Designing an antibody Fv against a protein-tyrosine-phosphatase

How can a binder cover exposed hydrophobic side chains while satisfying the charges scattered among them? That was the problem posed by this site on a protein-tyrosine-phosphatase from Pancrustacea, where strands and loops mixed methionine and leucine with acids, amides and lysine. All structures and binding effects described here were computed, and none was measured in a laboratory.

Target: MQLAVRRVPPRFSMAPESVYEVMPGASLSITCVAVGSPMPYVQWKKDMTVEMTENLITKNVLQLDNIQESANYTCQAQSTLGLVTKDVSVKVQDDWWTPIVAL

Starting design: VH: QVQLVQSGGEVKKPGASVKVSCKASGYTDDYSLDSWVRQAPGQGLEWMGWIDPKRGWTKYAQKVQGRVSMTIDTHTSTANMELRSLRSDDTAVYYCAKDLSETPILLDLTGLAVWGQGTTVTVSS VL: DVVMTQSPLSLPVTLGQPASISCRSSQSLLDSNGNNYLSWFQQRPGQSPRRLIYKASNRDSGVPDRFSGSGSGTDFTLKISRVEAEDVGVYYCMQHLKYPYTFGGGTKVEIK

The predicted pose of the binder on its target:
């Protein structure tokens, strides 16, 4: 009997939150897990283009240390069958502009 | 096919602000960035930054950080670049340009594929 | 910032003869997947820039096949196999691997 492998485009089995609010100097680990057939490769990027991690099969962890500035990241999961992405904003909570003008 | 049409030229005094508009017509892609590039008279090209029209994210060149704002009006498919606190060395032709992805399977931008006609901004006292 | 160095700055050529423009980057333009983030642009007199080549060697649609790009990492070349009158203008390389995007200083091609 020959096994038929079902072709399944990438999907996230564990997607991070869309927004993380942190204090200056904090550290954050953000995990992204995708599944599919064939198994997808997962990579984190900053500002659409900057590679933050190597491209790993199914699971990738973005490690951010000593966070001083807000930034935008994308987890992308791809295979020969397609691409899915999850956008993540990391916001530094102790921004002088935010507490004073928030009414 | 995408076409980019920019607003008309402007003459400004030092300290003023300028807003250059760039209207896209035709097909637009989910994986594109609207970049702004300037060219001083007789000089080369200088990238100023981009805006992601889908996400509203921006990235500015450090040289103009704090003086530039890039926005998008999705209703009219119009990108806007505002440069504040103008100096004489801001005199240039300002271009909008779209950075497009090569394929839908891979988010992989190919660099400034389509350019507007340019907008001359002259800053003089 | 990644510094892009073009040579020559001025390139007078005879019609029908080849032309070659060099672009060197201060850092490698390869990503982890082996792509070179280097584009070539042509700016004819009085016109906007037009992209000729993306990812070092891919010719854009509608660009004549006399234009070719080659190179990898830090050294890149744009070649015109037989220069025509319409090829007069300034040619720029640009990297977009790292922010800010940076251009070479330009190479002015003119008919002698």
């Amino acid at each position: 009997m020959q096994l038929a492998v079902r072709r399944v485009p990438p999907r996230f089995s564990m997607a991070p939150e869309s927004v993380y609010e942190v204090m200056p100097g904090a550290s954050l680990s953000i995990t992204c897990v995708a599944v599919g057939s064939p198994m997808p490769y997962v990579q984190w990027k900053k500002d659409m283009t900057v590679e933050m991690t190597e491209n790993l099969i199914t699971k990738n962890v973005l490690q951010l240390d000593n966070i001083q500035e807000s930034a935008n990241y994308t987890c992308q999961a791809q295979s020969t069958l397609g691409l899915v992405t999850k956008d993540v904003s990391v916001k530094v909570q102790d921004d002088w502009w935010t507490p004073i003008v928030a009414l | 096919q995408v076409q980019l049409v920019q607003s008309g030229g402007e003459v400004k005094k030092p300290g003023a602000s300028v807003k250059v508009s760039c209207k896209a017509s035709g097909y637009t892609d989910d994986y594109s960035l609207d970049s702004w590039v300037r060219q001083a008279p007789g000089q080369g090209l200088e990238w100023m930054g981009w805006i992601d029209p889908k996400r509203g994210w921006t990235k500015y060149a450090q040289k103009v950080q704090g003086r530039v704002s890039m926005t998008i009006d999705t209703h009219t498919s119009t990108a806007n670049m505002e440069l504040r606190s103008l100096r004489s060395d801001d005199t240039a032709v300002y271009y909008c340009a779209k950075d497009l992805s090569e394929t839908p399977i891979l988010l992989d931008l190919t660099g400034l594929a389509v350019w507007g006609q340019g907008t001359t901004v002259t800053v003089s006292s | 910032d990644v510094v892009m160095t073009q040579s020559p700055l001025s390139l007078p050529v005879t019609l029908g003869q080849p032309a070659s423009i060099s672009c060197r980057s201060s850092q490698s333009l390869l990503d982890s997947n082996g792509n070179n983030y280097l584009s070539w642009f042509q700016q004819r007199p009085g016109q906007s820039p037009r992209r000729l080549i993306y990812k070092a060697s891919n010719r854009d649609s509608g660009v004549p096949d006399r234009f070719s790009g080659s190179g990898s990492g830090t050294d890149f070349t744009l070649k015109i196999s037989r220069v025509e009158a319409e090829d007069v203008g300034v040619y720029y390389c640009m990297q977009h691997l790292k922010y800010p995007y940076t251009f070479g200083g330009g190479t002015k091609v003119e008919i002698k």

Binder residues are labelled VH or VL and numbered sequentially along each chain; unlabelled residues belong to the target. In the starting model, VH Leu33, Trp50, Arg55 and Trp57 surrounded Met48, while VL Ser32 and Tyr99 hydrogen-bonded to the target nearby. Each variant was made from, and compared with, the best design so far.

1. VH Asp52Ser/Leu107Gln changed a CDR-H2 residue that grazed Met48 and a CDR-H3 residue that lightly touched Lys45, Met48, Gln76 and Leu83. In the model, the pair seemed favorable to binding, and both were carried forward. VH Ser52 made no steady contact, while VH Gln107 added a light touch on Thr85. Removing an acid near an acidic surface may have helped, but neither replacement was isolated.

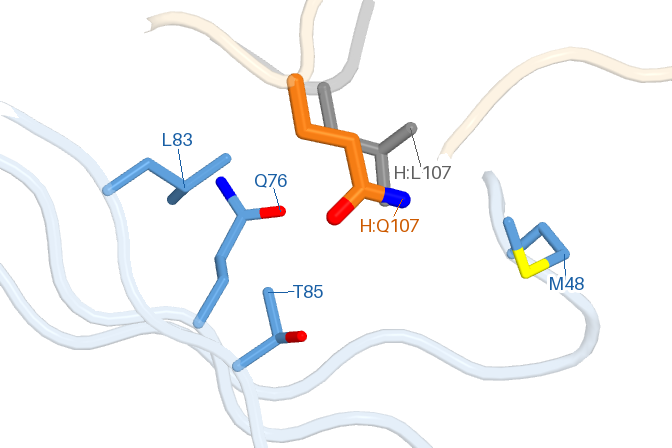
VH Leu107Gln beside Met48, Gln76, Leu83 and Thr85, with the old side chain gray, the new one orange and target residues blue. Each close-up shows one of several predicted models, with close polar atoms joined by dashes; only those that persist from model to model count as bonds in the text.

2. VH Leu33Phe/Trp57Met altered two neighbors of Met48, in CDR-H1 and CDR-H2; the tryptophan also lay against Asn72 and Asp87. This combination tended to worsen predicted binding greatly and was dropped. No reliable complex emerged, so crowding by the phenylalanine or loss of the broad indole ring could only be suspected.

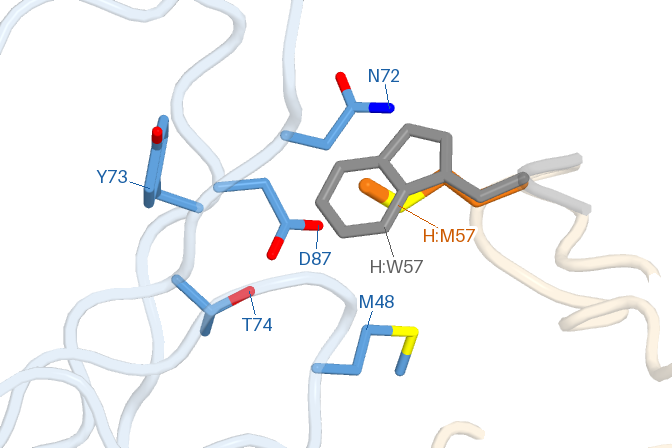
VH Trp57Met with Met48, Asn72, Tyr73, Thr74 and Asp87.

3. VH Leu33Tyr replaced only the leucine resting on Met48. Applied to this binder, it was predicted to be highly detrimental and was discarded. Again the Fv found no dependable placement, suggesting too little room here for an aromatic ring.

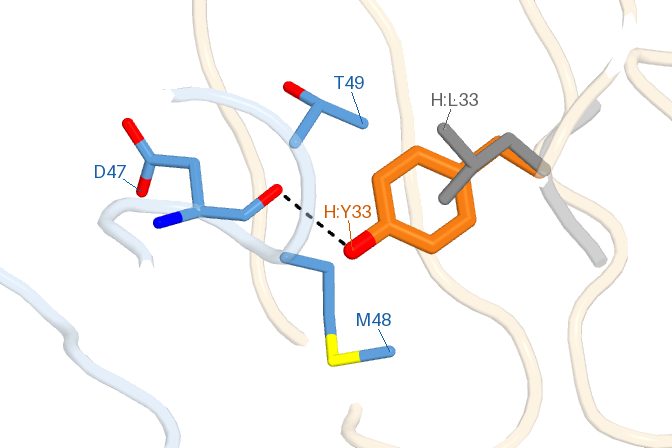
VH Leu33Tyr with Asp47, Met48 and Thr49.

4. VL Asp31Gly removed a CDR-L1 side chain that pressed against Glu51 despite their like charges. It appeared unfavorable to modelled binding and was not kept. The glycine hardly reached Glu51. Lost packing or a looser loop may have outweighed any relief from repulsion.

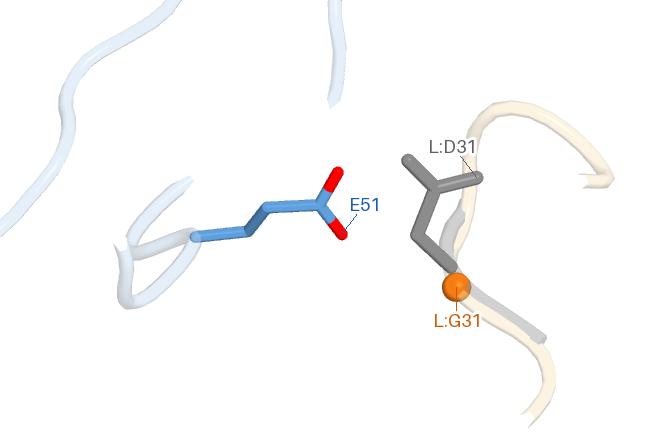
VL Asp31Gly beside Glu51.

5. Consider VH Gln107Phe, at a residue that only brushed Lys45, Met48, Gln76, Leu83 and Thr85. It improved predicted binding and joined the best design so far. The phenylalanine packed against Met48, Thr74, Gln76 and Leu83 and made a backbone hydrogen bond with Lys45. Its flat, nonpolar ring probably covered this patch better than a flexible amide could.

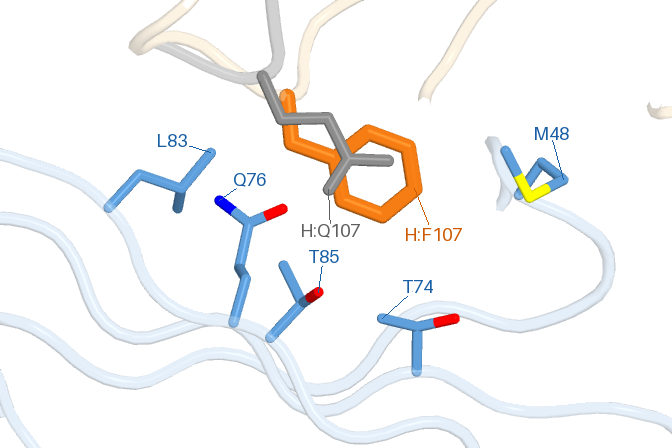
VH Gln107Phe with Met48, Thr74, Gln76, Leu83 and Thr85.

6. VH Arg55Ser/VL Tyr99Trp changed two polar contacts. The arginine lay on Met48 and formed a salt bridge with Asp87; the CDR-L3 tyrosine hydrogen-bonded to Thr49 and the Asp47 backbone and packed against Thr49 and Val50. The pair was predicted to be very detrimental and was rejected. VH Ser55 scarcely reached Asp87, which paired with VH Lys54 instead. VL Trp99 kept both hydrogen bonds but left Val50, and VH Ile105 lost its backbone hydrogen bond with Gln78. Either replacement could have been responsible.

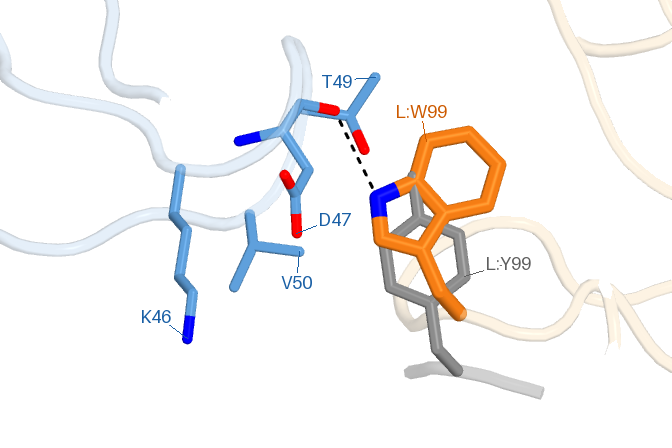
VL Tyr99Trp with Lys46, Asp47, Thr49 and Val50.

7. VL Ser32Val/Tyr99Arg replaced that same tyrosine and a serine that hydrogen-bonded twice to Glu51. Together they seemed strongly unfavorable to computed binding and were set aside. The model settled on no trustworthy arrangement. Valine lacks a hydroxyl and arginine an aromatic ring, so both contacts may have suffered.

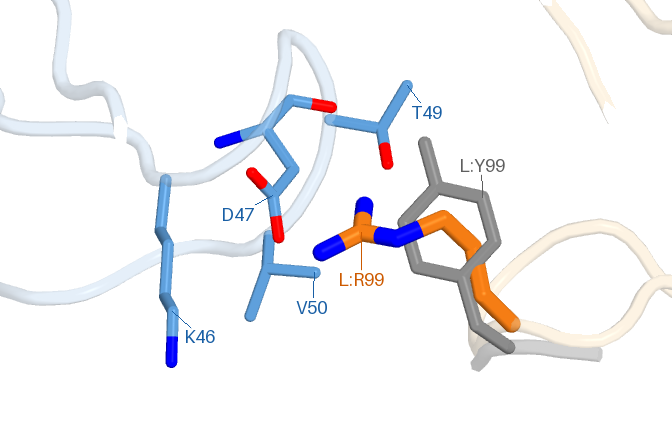
VL Tyr99Arg, laid onto the earlier design's pose, with Lys46, Asp47, Thr49 and Val50.

8. VL Tyr101Asn shortened a CDR-L3 residue that just skimmed Thr49. It tended to leave predicted binding alone and was not adopted. The asparagine made no lasting contact, and the bond between VH Ile105 and Gln78 disappeared, suggesting that neither interaction contributed much.

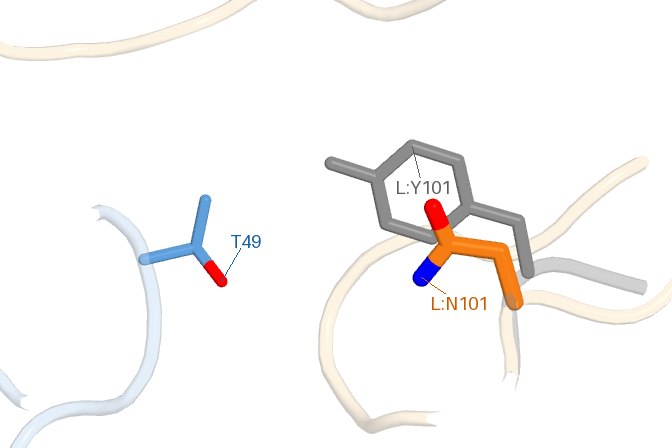
VL Tyr101Asn beside Thr49.

9. VH Phe107Glu/VL Asp31Tyr replaced the ring covering Met48, Thr74, Gln76 and Leu83, along with the acid near Glu51. This variant was predicted to be severely detrimental and went no further. The binder shifted: VH Glu107 only grazed Gln78, VL Tyr31 hydrogen-bonded to Lys45 and Glu51, and VH Trp50 left Asp47 and Met48. A charge probably suited the partly hydrophobic patch poorly, although the tyrosine may have shared the blame.

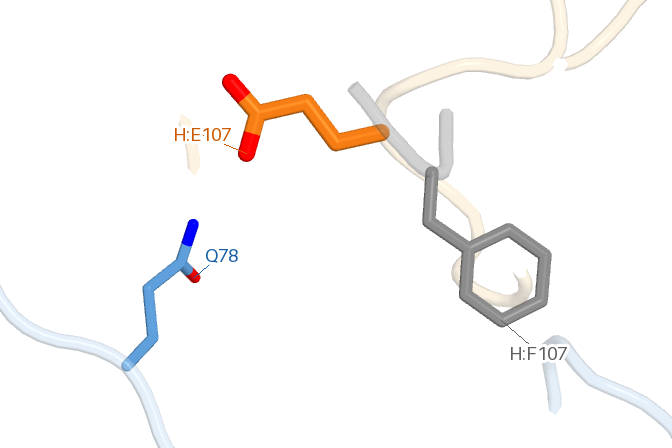
VH Phe107Glu beside Gln78, with the old binder laid onto the new pose.

10. VH Leu33Tyr revisited the leucine on Met48, now with VH Phe107 present. It seemed markedly unfavorable to predicted binding and was discarded. No credible complex formed, again consistent with a space too tight for a ring.

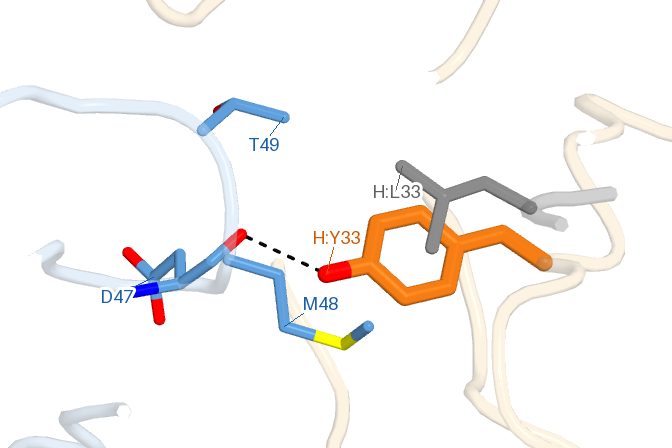
VH Leu33Tyr with Asp47, Met48 and Thr49.

11. Consider VH Tyr31Arg, in CDR-H1, where the tyrosine rested on Leu83 and Thr85. It worsened computed binding and was not retained. The arginine made only glancing contact with Leu83, and VH Phe107 lost its Lys45 hydrogen bond and Thr74 packing. A charge beside this patch may have unsettled the neighboring loop.

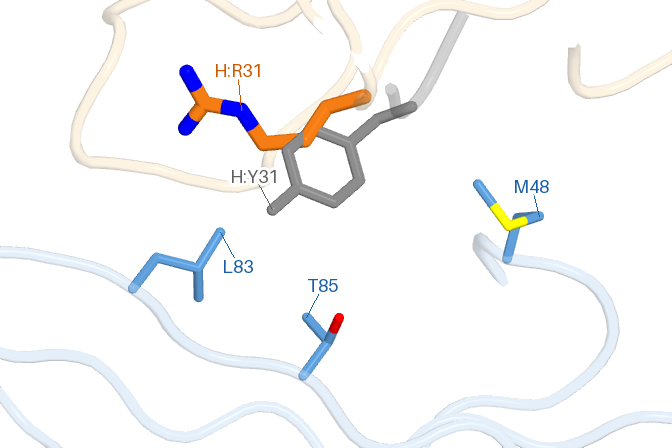
VH Tyr31Arg with Met48, Leu83 and Thr85.

12. VH Tyr31Val/Ile105Leu changed the same tyrosine and the CDR-H3 residue whose backbone bonded with Gln78. The pair was predicted to be neutral and was not carried forward. VH Val31 merely brushed Met48, while VH Leu105 kept the bond and packed against Gly82, and VH Phe107 gained packing on Lys45. Gains may have offset losses, or all may have been minor.

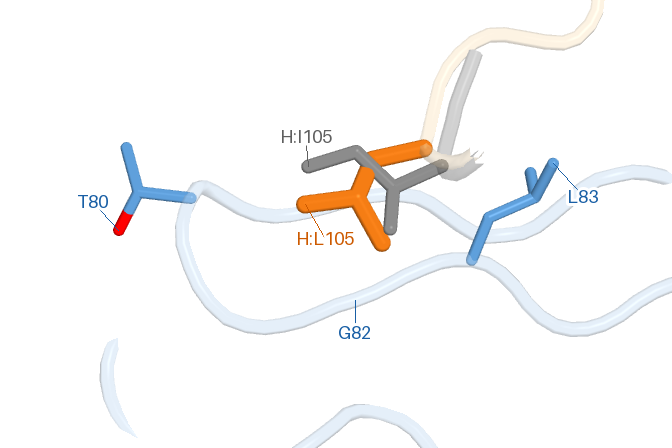
VH Ile105Leu with Thr80, Gly82 and Leu83.

13. VL Asp31His returned to the acid facing Glu51. It appeared unfavorable to predicted binding and was dropped. The histidine packed against Glu51 and hydrogen-bonded to it, but VL Ser32 lost both of its bonds there. The aspartate may have supported a loop shape that glycine and larger residues could not.

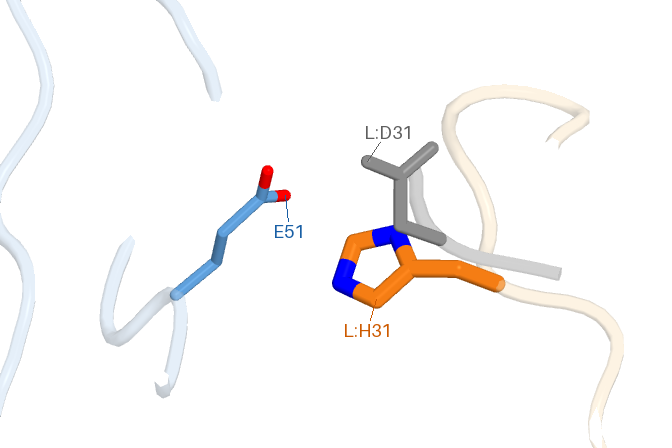
VL Asp31His beside Glu51.

14. VH Arg55Asn replaced the residue that lay on Met48 and paired with Asp87. It left modelled binding about the same and was not adopted. The asparagine hydrogen-bonded to Asp87, while VH Lys54 took over the salt bridge, which probably compensated. This cast some suspicion on VL Trp99 in variant 6, though serine was never tried alone.

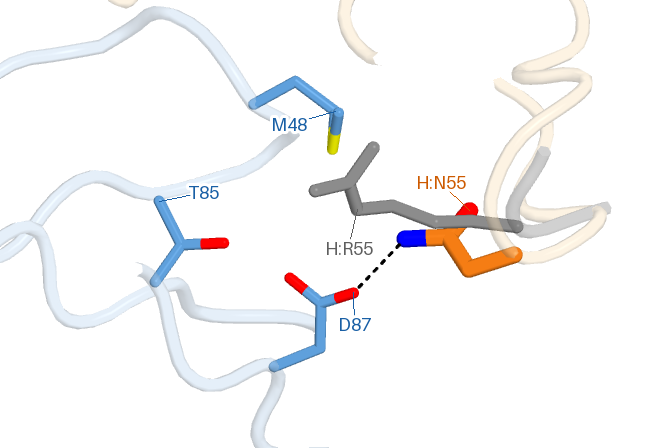
VH Arg55Asn with Met48, Thr85 and Asp87.

15. VH Tyr31Met exchanged the ring on Leu83 and Thr85 for a flexible, nonpolar chain. It was predicted to be neutral and was not kept. The methionine only skimmed Met48, suggesting that the tyrosine's packing was dispensable and that the arginine's penalty came from something else, perhaps charge.

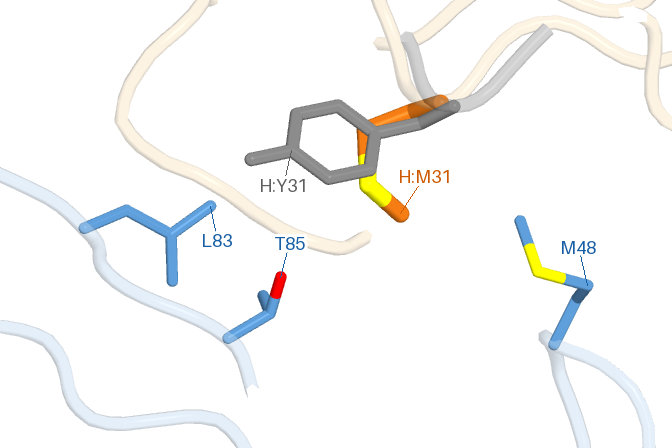
VH Tyr31Met with Met48, Leu83 and Thr85.

The overall best was variant 5, which differed from the start by VH Asp52Ser/Leu107Phe. It was predicted to bind far better than the starting design, with a confidently modelled interface.

Final design: VH: QVQLVQSGGEVKKPGASVKVSCKASGYTDDYSLDSWVRQAPGQGLEWMGWISPKRGWTKYAQKVQGRVSMTIDTHTSTANMELRSLRSDDTAVYYCAKDLSETPILFDLTGLAVWGQGTTVTVSS VL: DVVMTQSPLSLPVTLGQPASISCRSSQSLLDSNGNNYLSWFQQRPGQSPRRLIYKASNRDSGVPDRFSGSGSGTDFTLKISRVEAEDVGVYYCMQHLKYPYTFGGGTKVEIK

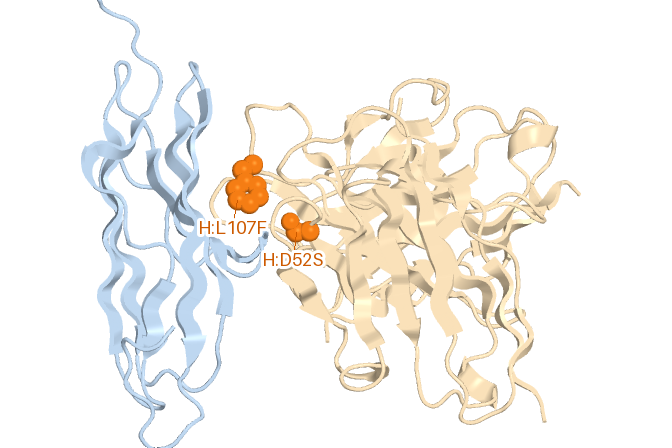
The final complex, with the target pale blue, the binder pale orange and side chains differing from the start as orange spheres.

The predictions favored a nonpolar enclosure for Met48, built from a compact leucine at VH 33, tryptophans at VH 50 and 57, and a phenylalanine at VH 107 reaching across to Leu83. Serine at VH 52 was favored only as part of a pair. Around this core, the best model gave the target's acids polar partners: VH Lys59 for Asp47, VL Ser32 for Glu51, and VH Arg55 for Asp87, where asparagine also served. VL Tyr99 supplied both packing and hydrogen bonds around Thr49. VH 31 tolerated uncharged alternatives, and VL 101 tolerated asparagine.

The predictions argued against aromatic rings at VH 33, arginine at VH 31 and, less certainly, an acid at VH 107 or replacing VL Tyr99. They also favored keeping VL Asp31, although it faced a like charge.